The target is the LtfC/p132/Gp6 beta-sandwich domain-containing protein, possibly just one domain of it.

Target sequence: MIGNVAIVDRINLIQGQDLAHRWDVPAGDGLPAGTTVTLYMYSHNFSETLGIWPSIDVDTSGASFFIEAEDLEPIPAGARFRVYLIYPDSPKPRLVWILGTVSRQG

Starting nanobody, numbered sequentially rather than by an antibody scheme: QVQLVESGGGLVQAGGSLRLSCAVSGRTSSTFIMGWFRQAPGKEREFVAGIVWSDGDTYVADSAKGRFTISRDNAKNSVYLQMDSLKPEDTALYYCAAIDKSKGSRFKDEKKYAYWGQGTQVTVSS

Here is the predicted structure of the unmutated complex.
Amino acid sequence: MIGNVAIVDRINLIQGQDLAHRWDVPAGDGLPAGTTVTLYMYSHNFSETLGIWPSIDVDTSGASFFIEAEDLEPIPAGARFRVYLIYPDSPKPRLVWILGTVSRQG
Amino acid sequence: QVQLVESGGGLVQAGGSLRLSCAVSGRTSSTFIMGWFRQAPGKEREFVAGIVWSDGDTYVADSAKGRFTISRDNAKNSVYLQMDSLKPEDTALYYCAAIDKSKGSRFKDEKKYAYWGQGTQVTVSS
Repeated sequence: MIGNVAIVDRINLIQGQDLAHRWDVPAGDGLPAGTTVTLYMYSHNFSETLGIWPSIDVDTSGASFFIEAEDLEPIPAGARFRVYLIYPDSPKPRLVWILGTVSRQG
Repeated sequence: QVQLVESGGGLVQAGGSLRLSCAVSGRTSSTFIMGWFRQAPGKEREFVAGIVWSDGDTYVADSAKGRFTISRDNAKNSVYLQMDSLKPEDTALYYCAAIDKSKGSRFKDEKKYAYWGQGTQVTVSS
């Protein structure tokens, strides 16, 4: 297989509920210090970026996110998401770590 | 705690080019998204271009696509707007603005930008 293989996941949103989540890296080398992790949400066909959030915490074991319910209100079911990593050392590769869809329960 | 200073505005003939600069000072580590907005006389302020500070991902408004390019220089804590093929309708006061790292949003969401520069005038003569 050639190229990066992202983890496939799903984000479930409930009206009025904050999104608090952590993705862990598999056992192995972990994330180097200085890695940035950013969550993007898009319309279902990727024609529009619906929101962009930095991680609130990155360490060797993974990255955490906290997004207030108000900021999630415009995100519809069927939206797409990607979590990008940027490694700190040159050439600072940017990789899709996680991707998937958004569902809603209210 | 973040200060933004624009420069590079001026008078230019239609078809010409200008490069705007935005110097970022203070707690630059708290900057997440940088944007350029503009306001022409009698018009509402509008988004022009934006860049995610950490990864360099960019977005350019439809009115400027193909003519304007946003970029950054992390070593100089600066963001640039290269404006080519300028038209009289590009005449406006151009603002640099920033979204705090603790917040997320879309590039166009003006109310999420917490820090604003004073603006630099661009005038395009016919």

All structures and binding effects described here are computed predictions, and none has been measured.

## Round 1

Problem: The binder's swaps are valine 52 to aspartate, aspartate 55 to phenylalanine and arginine 106 to aspartate. Val52 grazes the target's Tyr40 and Ile52, and Arg106 rests on its Leu50. Asp55 hydrogen-bonds to target Tyr40, touches Ile86 and forms a salt bridge with Arg94. What happens to binding?

Solution: The variant is predicted to bind much worse, so the starting design remains the parent sequence. No reliable pose emerges, and the blame cannot be divided among the swaps.

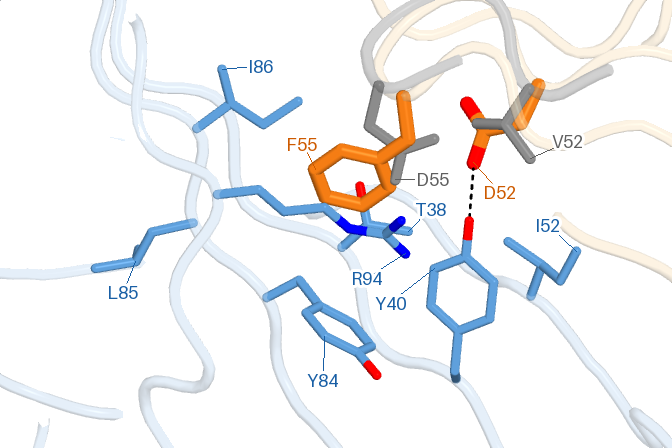
Aspartate 55 to phenylalanine and valine 52 to aspartate near target Tyr40, Ile52 and Arg94, with old side chains gray, new ones orange and target residues blue. Dashes in these pictures mark polar contacts in a single prediction; only those that persist from model to model count as bonds in the text.

## Round 2

Problem: In the CDR3 loop, serine 105 to glycine is paired with arginine 106 to leucine. Ser105 shares a backbone hydrogen bond with target Ile52, while Arg106 lies against target Leu50. How does the pair fare?

Solution: It is predicted to bind better and becomes the parent sequence. Both contacts persist, and binder Val52 settles against target Ile52. Glycine may ease the backbone pairing, and leucine plausibly suits a nonpolar neighbor.

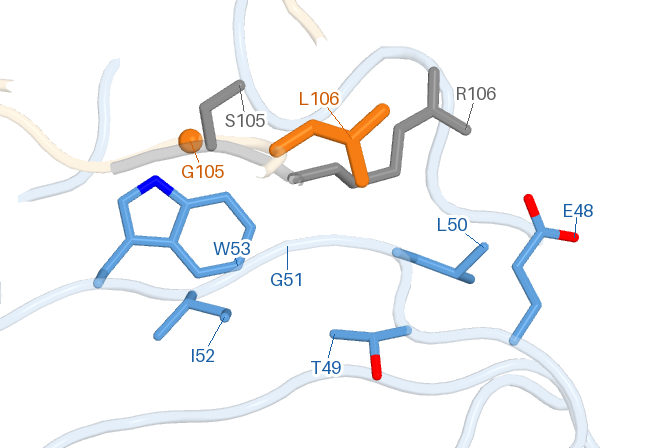
Arginine 106 to leucine and serine 105 to glycine beside target Leu50, Gly51 and Ile52.

## Round 3

Problem: What does aspartate 55 to isoleucine do alone? This CDR2 aspartate has polar links to target Tyr40 and Arg94 and also touches Ile86.

Solution: Predicted binding is better, and the swap is kept. Ile55 lies against target Thr38, Tyr40 and Ile86, so nonpolar contact apparently compensates for the lost salt bridge. Binder Tyr59 gains target Thr49 and Ile52, and binder Phe107 gains Thr49, while binder Val52 loosens.

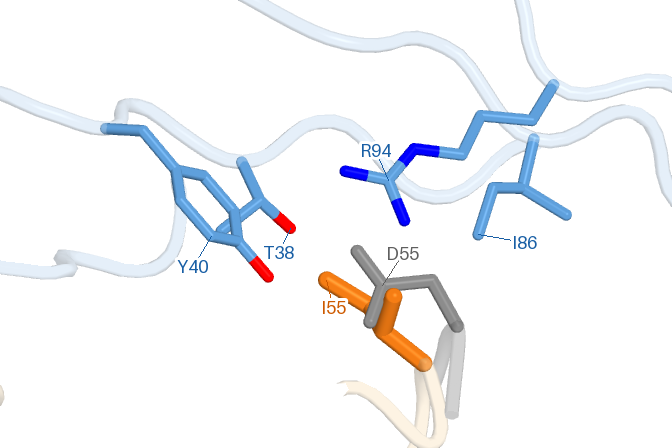
Aspartate 55 to isoleucine among target Thr38, Tyr40, Ile86 and Arg94.

## Round 4

Problem: The swaps are lysine 103 to arginine and leucine 106 to arginine. Lys103 brushes target Trp53 and Glu68, and Leu106 now sits against target Pro74. What is the effect?

Solution: This design is predicted to bind worse and is dropped. Both arginines only skim the target, although binder Lys111 gains a salt bridge with target Glu70. Losing leucine's nonpolar contact may be the cost.

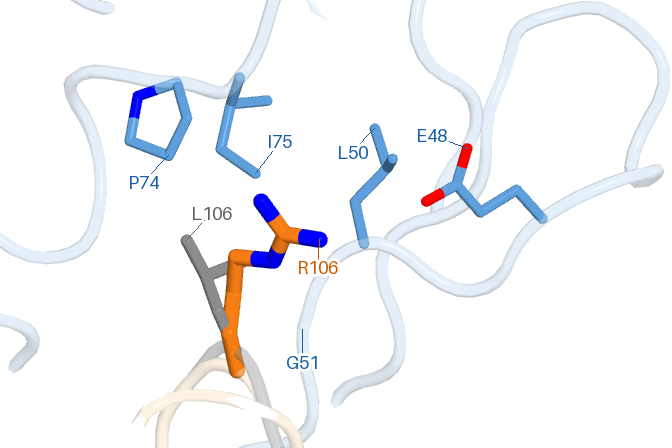
Leucine 106 to arginine near target Glu48, Leu50 and Pro74.

## Round 5

Problem: What follows from phenylalanine 32 to leucine, leucine 106 to arginine and phenylalanine 107 to aspartate? In CDR1, Phe32 covers target Thr38, Ile52, Trp53 and Pro54. Leu106 meets target Pro74, and Phe107 meets target Thr49 and Ile52.

Solution: Binding is predicted to be much worse, and the parent sequence stays. The binder cannot be placed with confidence. Removing both aromatic rings around target Ile52 probably strips away important nonpolar contact.

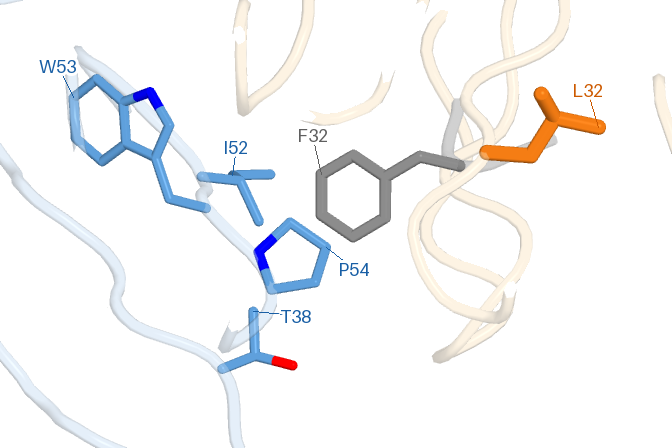
Phenylalanine 32 to leucine by target Thr38, Ile52, Trp53 and Pro54.

## Round 6

Problem: This round combines serine 54 to aspartate, lysine 103 to glycine and leucine 106 to proline. Ser54 has no lasting target contact here, Lys103 grazes target Trp53 and Glu68, and Leu106 touches target Pro74. How does it compare?

Solution: The combination is predicted to bind better, and all three swaps carry forward. Pro106 rests on target Asp71, Gly103 brushes target Pro54, and Asp54 makes no steady contact. Proline may stiffen the loop usefully, but its share is not isolated.

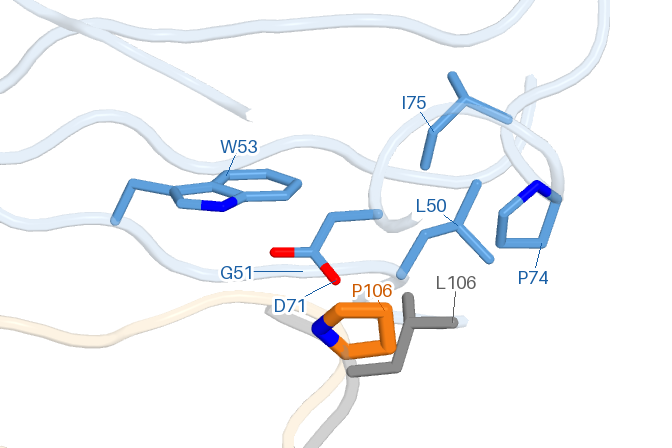
Leucine 106 to proline near target Trp53, Asp71 and Pro74.

## Round 7

Problem: Gly104 lies lightly against target Ile52, Trp53, Pro54 and Asp71. What does glycine 104 to arginine do?

Solution: The prediction is much worse binding, so glycine stays. Arg104 reaches target Trp53 and Pro54 and hydrogen-bonds to the backbone of target Phe66. These contacts do not explain the loss; the loop may need glycine's small size or backbone freedom.

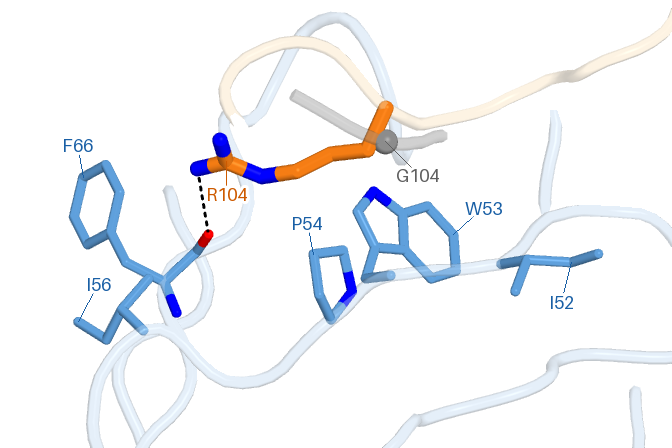
Glycine 104 to arginine beside target Trp53, Pro54 and Phe66.

## Round 8

Problem: The swaps are phenylalanine 32 to tyrosine, aspartate 57 to glutamate and glycine 105 to arginine. Phe32 covers the patch around target Trp53, Asp57 bonds with target Tyr40 and Arg94, and Gly105 pairs with target Ile52's backbone. What results?

Solution: The variant is predicted to bind much worse and is set aside. It has no dependable pose. Each swap enlarges a contacting residue, so crowding is possible.

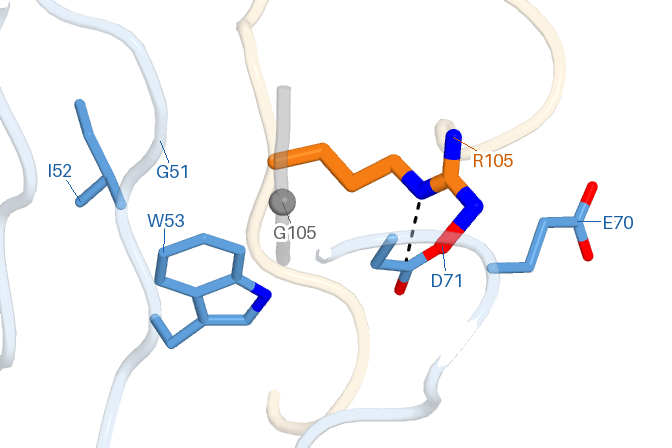
Glycine 105 to arginine near target Ile52, Trp53 and Asp71.

## Round 9

Problem: How do phenylalanine 32 to isoleucine, valine 52 to methionine and glycine 103 to serine fare together? Phe32 lies across target Thr38 and Ile52 to Pro54. Val52 skims target Tyr40 and Ile52, and Gly103 skims target Pro54.

Solution: They are predicted to bind much worse and are discarded. The model finds no trustworthy arrangement. Isoleucine may not replace Phe32's broad ring, though the other swaps could contribute.

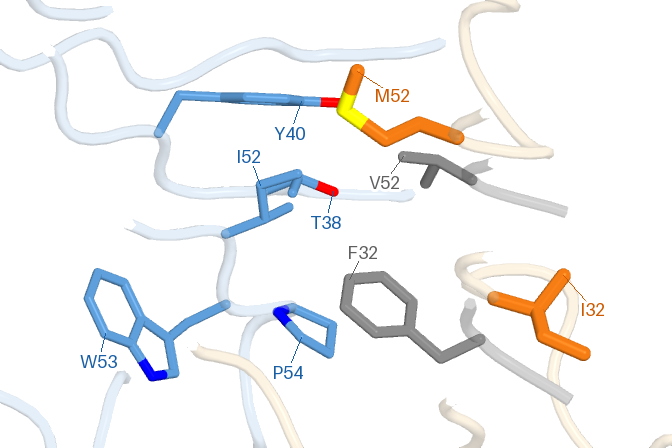
Phenylalanine 32 to isoleucine and valine 52 to methionine around target Tyr40, Ile52 and Trp53.

## Round 10

Problem: This round tries isoleucine 33 to tryptophan, tyrosine 59 to histidine and glycine 104 to asparagine. Ile33 and Tyr59 both touch target Ile52, Tyr59 also meets target Thr49, and Gly104 brushes the target near Trp53. What changes?

Solution: Predicted binding is much worse, leaving the parent sequence unchanged. The pose shifts: His59 hydrogen-bonds to target Ser47 and Thr49, and Asn104 to target Asp71, while Trp33 makes only glancing contact. Binder Phe32 loses target Thr38 and Trp53, suggesting that added bulk displaces useful contacts.

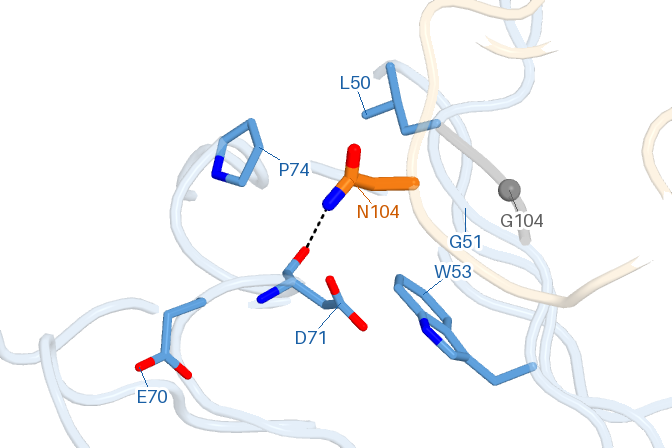
Glycine 104 to asparagine near target Trp53 and Asp71, with the old binder laid onto the new pose.

## Round 11

Problem: What comes of tyrosine 59 to valine with glycine 103 to aspartate? Tyr59 leans on target Thr49 and Ile52, while Gly103 grazes target Pro54.

Solution: The pair is predicted to bind much worse and is not kept. Val59 hardly reaches target Thr49, Asp103 brushes target Trp53, and binder Ile55 loses target Tyr40. Valine is probably too short to replace the ring.

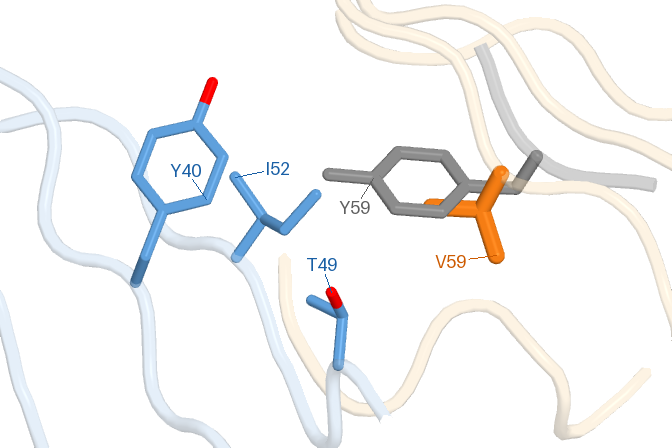
Tyrosine 59 to valine beside target Tyr40, Thr49 and Ile52.

## Round 12

Problem: Gly105 makes a backbone hydrogen bond with target Ile52. What is the effect of glycine 105 to leucine?

Solution: Leucine is predicted to bind much worse, so glycine remains. The backbone bond disappears, and Leu105 only skims target Ile52, Trp53 and Asp71. A side chain here probably hinders the close approach of the backbones.

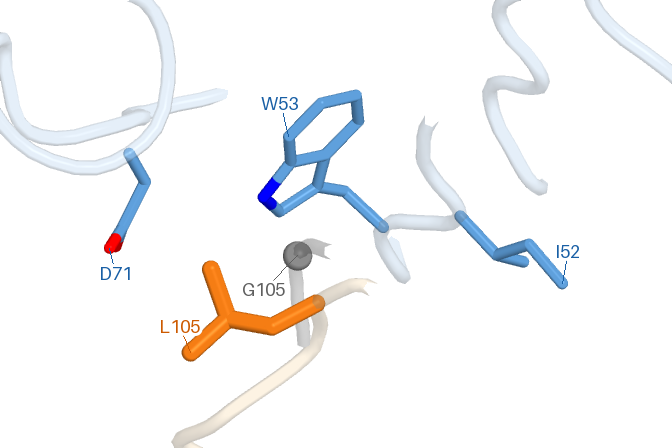
Glycine 105 to leucine by target Ile52, Trp53 and Asp71.

## Round 13

Problem: The swaps are threonine 31 to isoleucine, isoleucine 55 to aspartate and aspartate 109 to leucine. Thr31 and Asp109 have no steady target contact, while Ile55 touches target Thr38, Tyr40 and Ile86. How does binding respond?

Solution: This design is predicted to bind better and becomes the parent sequence. Asp55 recovers its bonds to target Tyr40 and Arg94, and binder Lys111 forms a salt bridge with target Glu70. Ile31 and Leu109 make no lasting contact. Since isoleucine beat aspartate in round 3, the gain may come from those two indirectly, or from the changed surroundings.

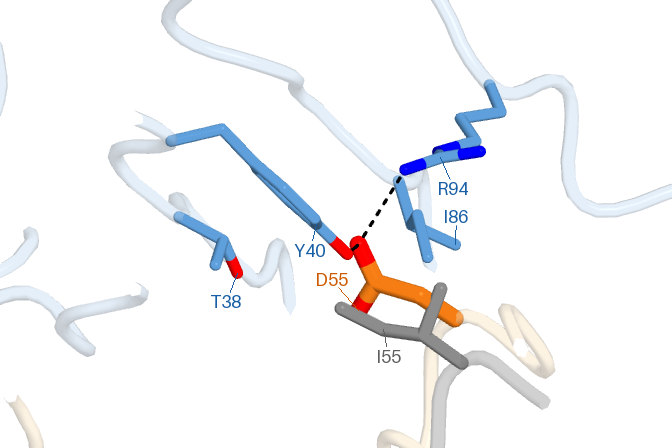
Isoleucine 55 to aspartate among target Thr38, Tyr40, Ile86 and Arg94.

## Round 14

Problem: Lysine 101 to phenylalanine comes with phenylalanine 107 to glutamate. Lys101 brushes target Pro54, and Phe107 rests on target Thr49 and Ile52. What happens?

Solution: Much worse binding is predicted, and neither swap stays. Phe101 settles on target Pro54, but Glu107 keeps only target Ile52. A charged group is likely a poor substitute for a ring beside that nonpolar residue.

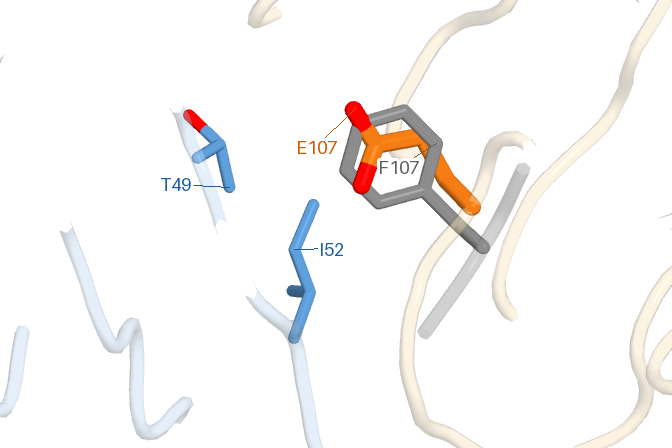
Phenylalanine 107 to glutamate near target Thr49 and Ile52.

## Round 15

Problem: What about aspartate 55 to glutamate, glycine 104 to serine and glycine 105 to serine? Asp55 bonds with target Tyr40 and Arg94, Gly104 lies lightly near target Trp53, and Gly105 pairs with target Ile52's backbone.

Solution: The trio is predicted to bind much worse and is dropped. Glu55 keeps the salt bridge but hydrogen-bonds to target Thr38 instead of Tyr40. Both serines only graze the target, and the backbone bond is gone, suggesting that even small side chains disturb this loop.

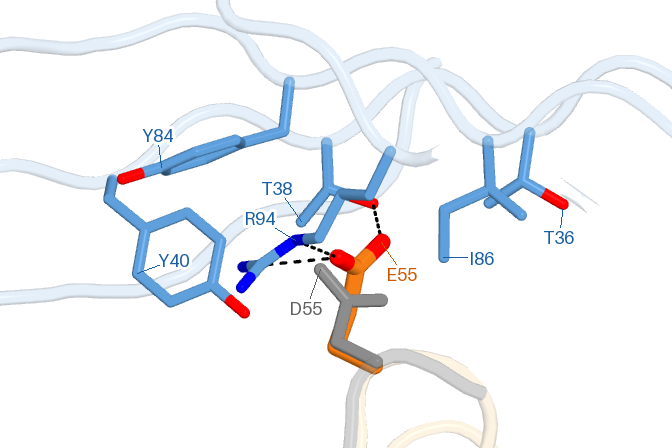
Aspartate 55 to glutamate beside target Thr38, Tyr40 and Arg94.

## Round 16

Problem: This round pairs aspartate 57 to tyrosine with glycine 105 to phenylalanine. Asp57 has a hydrogen bond to target Tyr40 and a salt bridge to Arg94, and Gly105 bonds to target Ile52's backbone. How do the rings fare?

Solution: They are predicted to bind much worse, so the parent sequence holds. Tyr57 contacts target Tyr40, Thr49 and Ile52, and Phe105 meets target Trp53. These gains apparently cannot repay the loss of the original polar bonds.

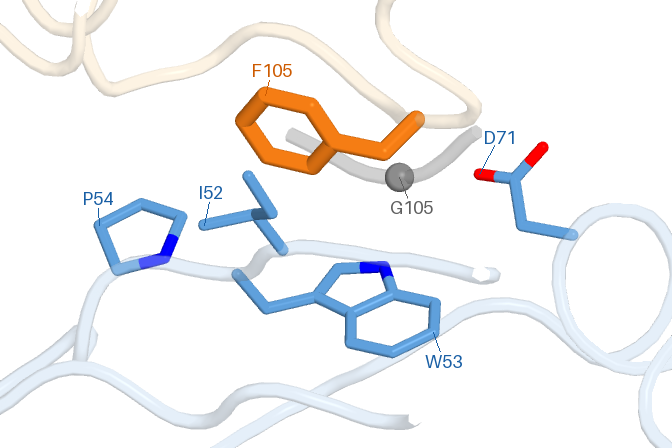
Glycine 105 to phenylalanine near target Ile52, Trp53 and Asp71.

## Round 17

Problem: What does glycine 105 to serine do alone, at the residue whose backbone bonds to target Ile52?

Solution: Serine is predicted to bind much worse and is not kept. It preserves that bond and adds hydrogen bonds to target Ile52 and Trp53, while binder Phe107 loses target Thr49. The contacts explain little, but the result suggests that glycine contributed to the gain in round 2.

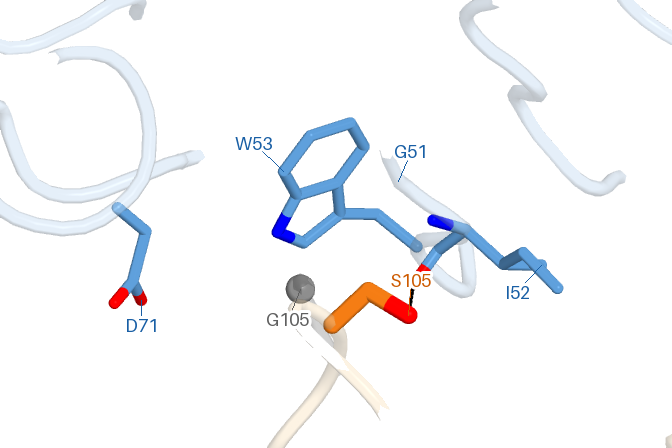
Glycine 105 to serine beside target Gly51, Ile52 and Trp53.

## Round 18

Problem: The swaps are tyrosine 59 to histidine, glycine 104 to arginine and phenylalanine 107 to leucine. Tyr59 and Phe107 both touch target Thr49 and Ile52, and Gly104 skims the target around Trp53. What is the outcome?

Solution: The design is predicted to bind much worse and is discarded. His59 keeps both contacts, Leu107 keeps only target Ile52, and Arg104 meets target Trp53. Binder Asp57 loses its salt bridge and Gly105 its backbone bond. Given round 7, Arg104 is a likely contributor.

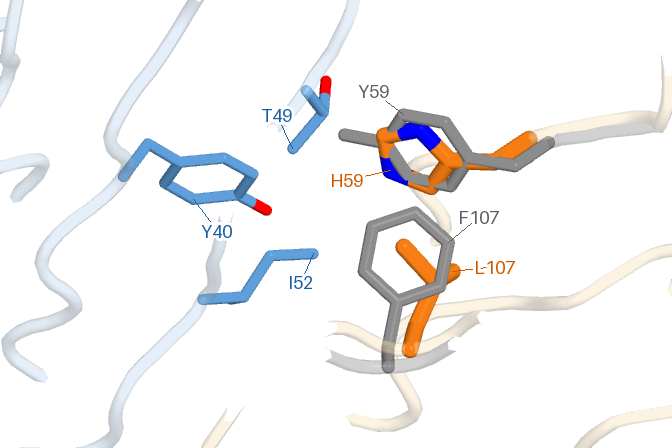
Tyrosine 59 to histidine and phenylalanine 107 to leucine near target Tyr40, Thr49 and Ile52.

## What the predictions favor

The best design comes from round 13 and is predicted to bind much better than the start, with a confidently modelled interface. It differs from the start at Ile31, Asp54, Gly103, Gly105, Pro106 and Leu109.

Final sequence: QVQLVESGGGLVQAGGSLRLSCAVSGRTSSIFIMGWFRQAPGKEREFVAGIVWDDGDTYVADSAKGRFTISRDNAKNSVYLQMDSLKPEDTALYYCAAIDKSGGGPFKLEKKYAYWGQGTQVTVSS

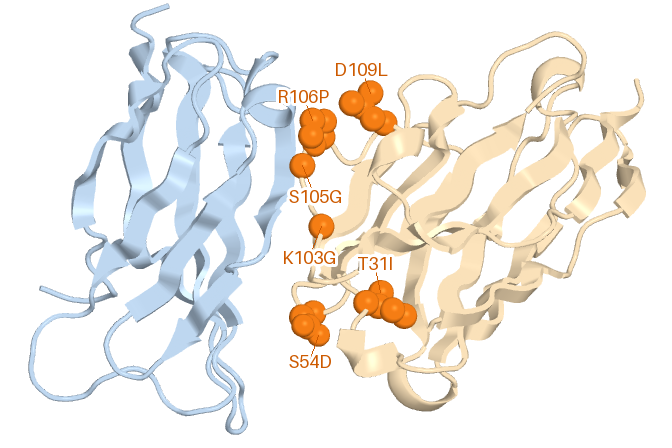
The whole final complex, with the target pale blue, the binder pale orange and side chains that differ from the start as orange spheres.

The predictions favor surrounding target Ile52 with nonpolar and aromatic side chains: binder Phe32, Ile33, Tyr59 and Phe107. Every variant that replaces one of these fares much worse, though always alongside other swaps.

At target Tyr40 and Arg94, the favored design uses the short acidic side chains of binder Asp55 and Asp57, although isoleucine also suits position 55. At target Glu70 and Asp71, binder Lys111 and Lys112 supply positive charge, with Pro106 resting against Asp71.

The clearest preference is for glycine at binder positions 104 and 105, where the loop pairs with the target's backbone. The predictions argue against side chains there, even ones that add hydrogen bonds, and against trading the aromatic rings for smaller or charged residues.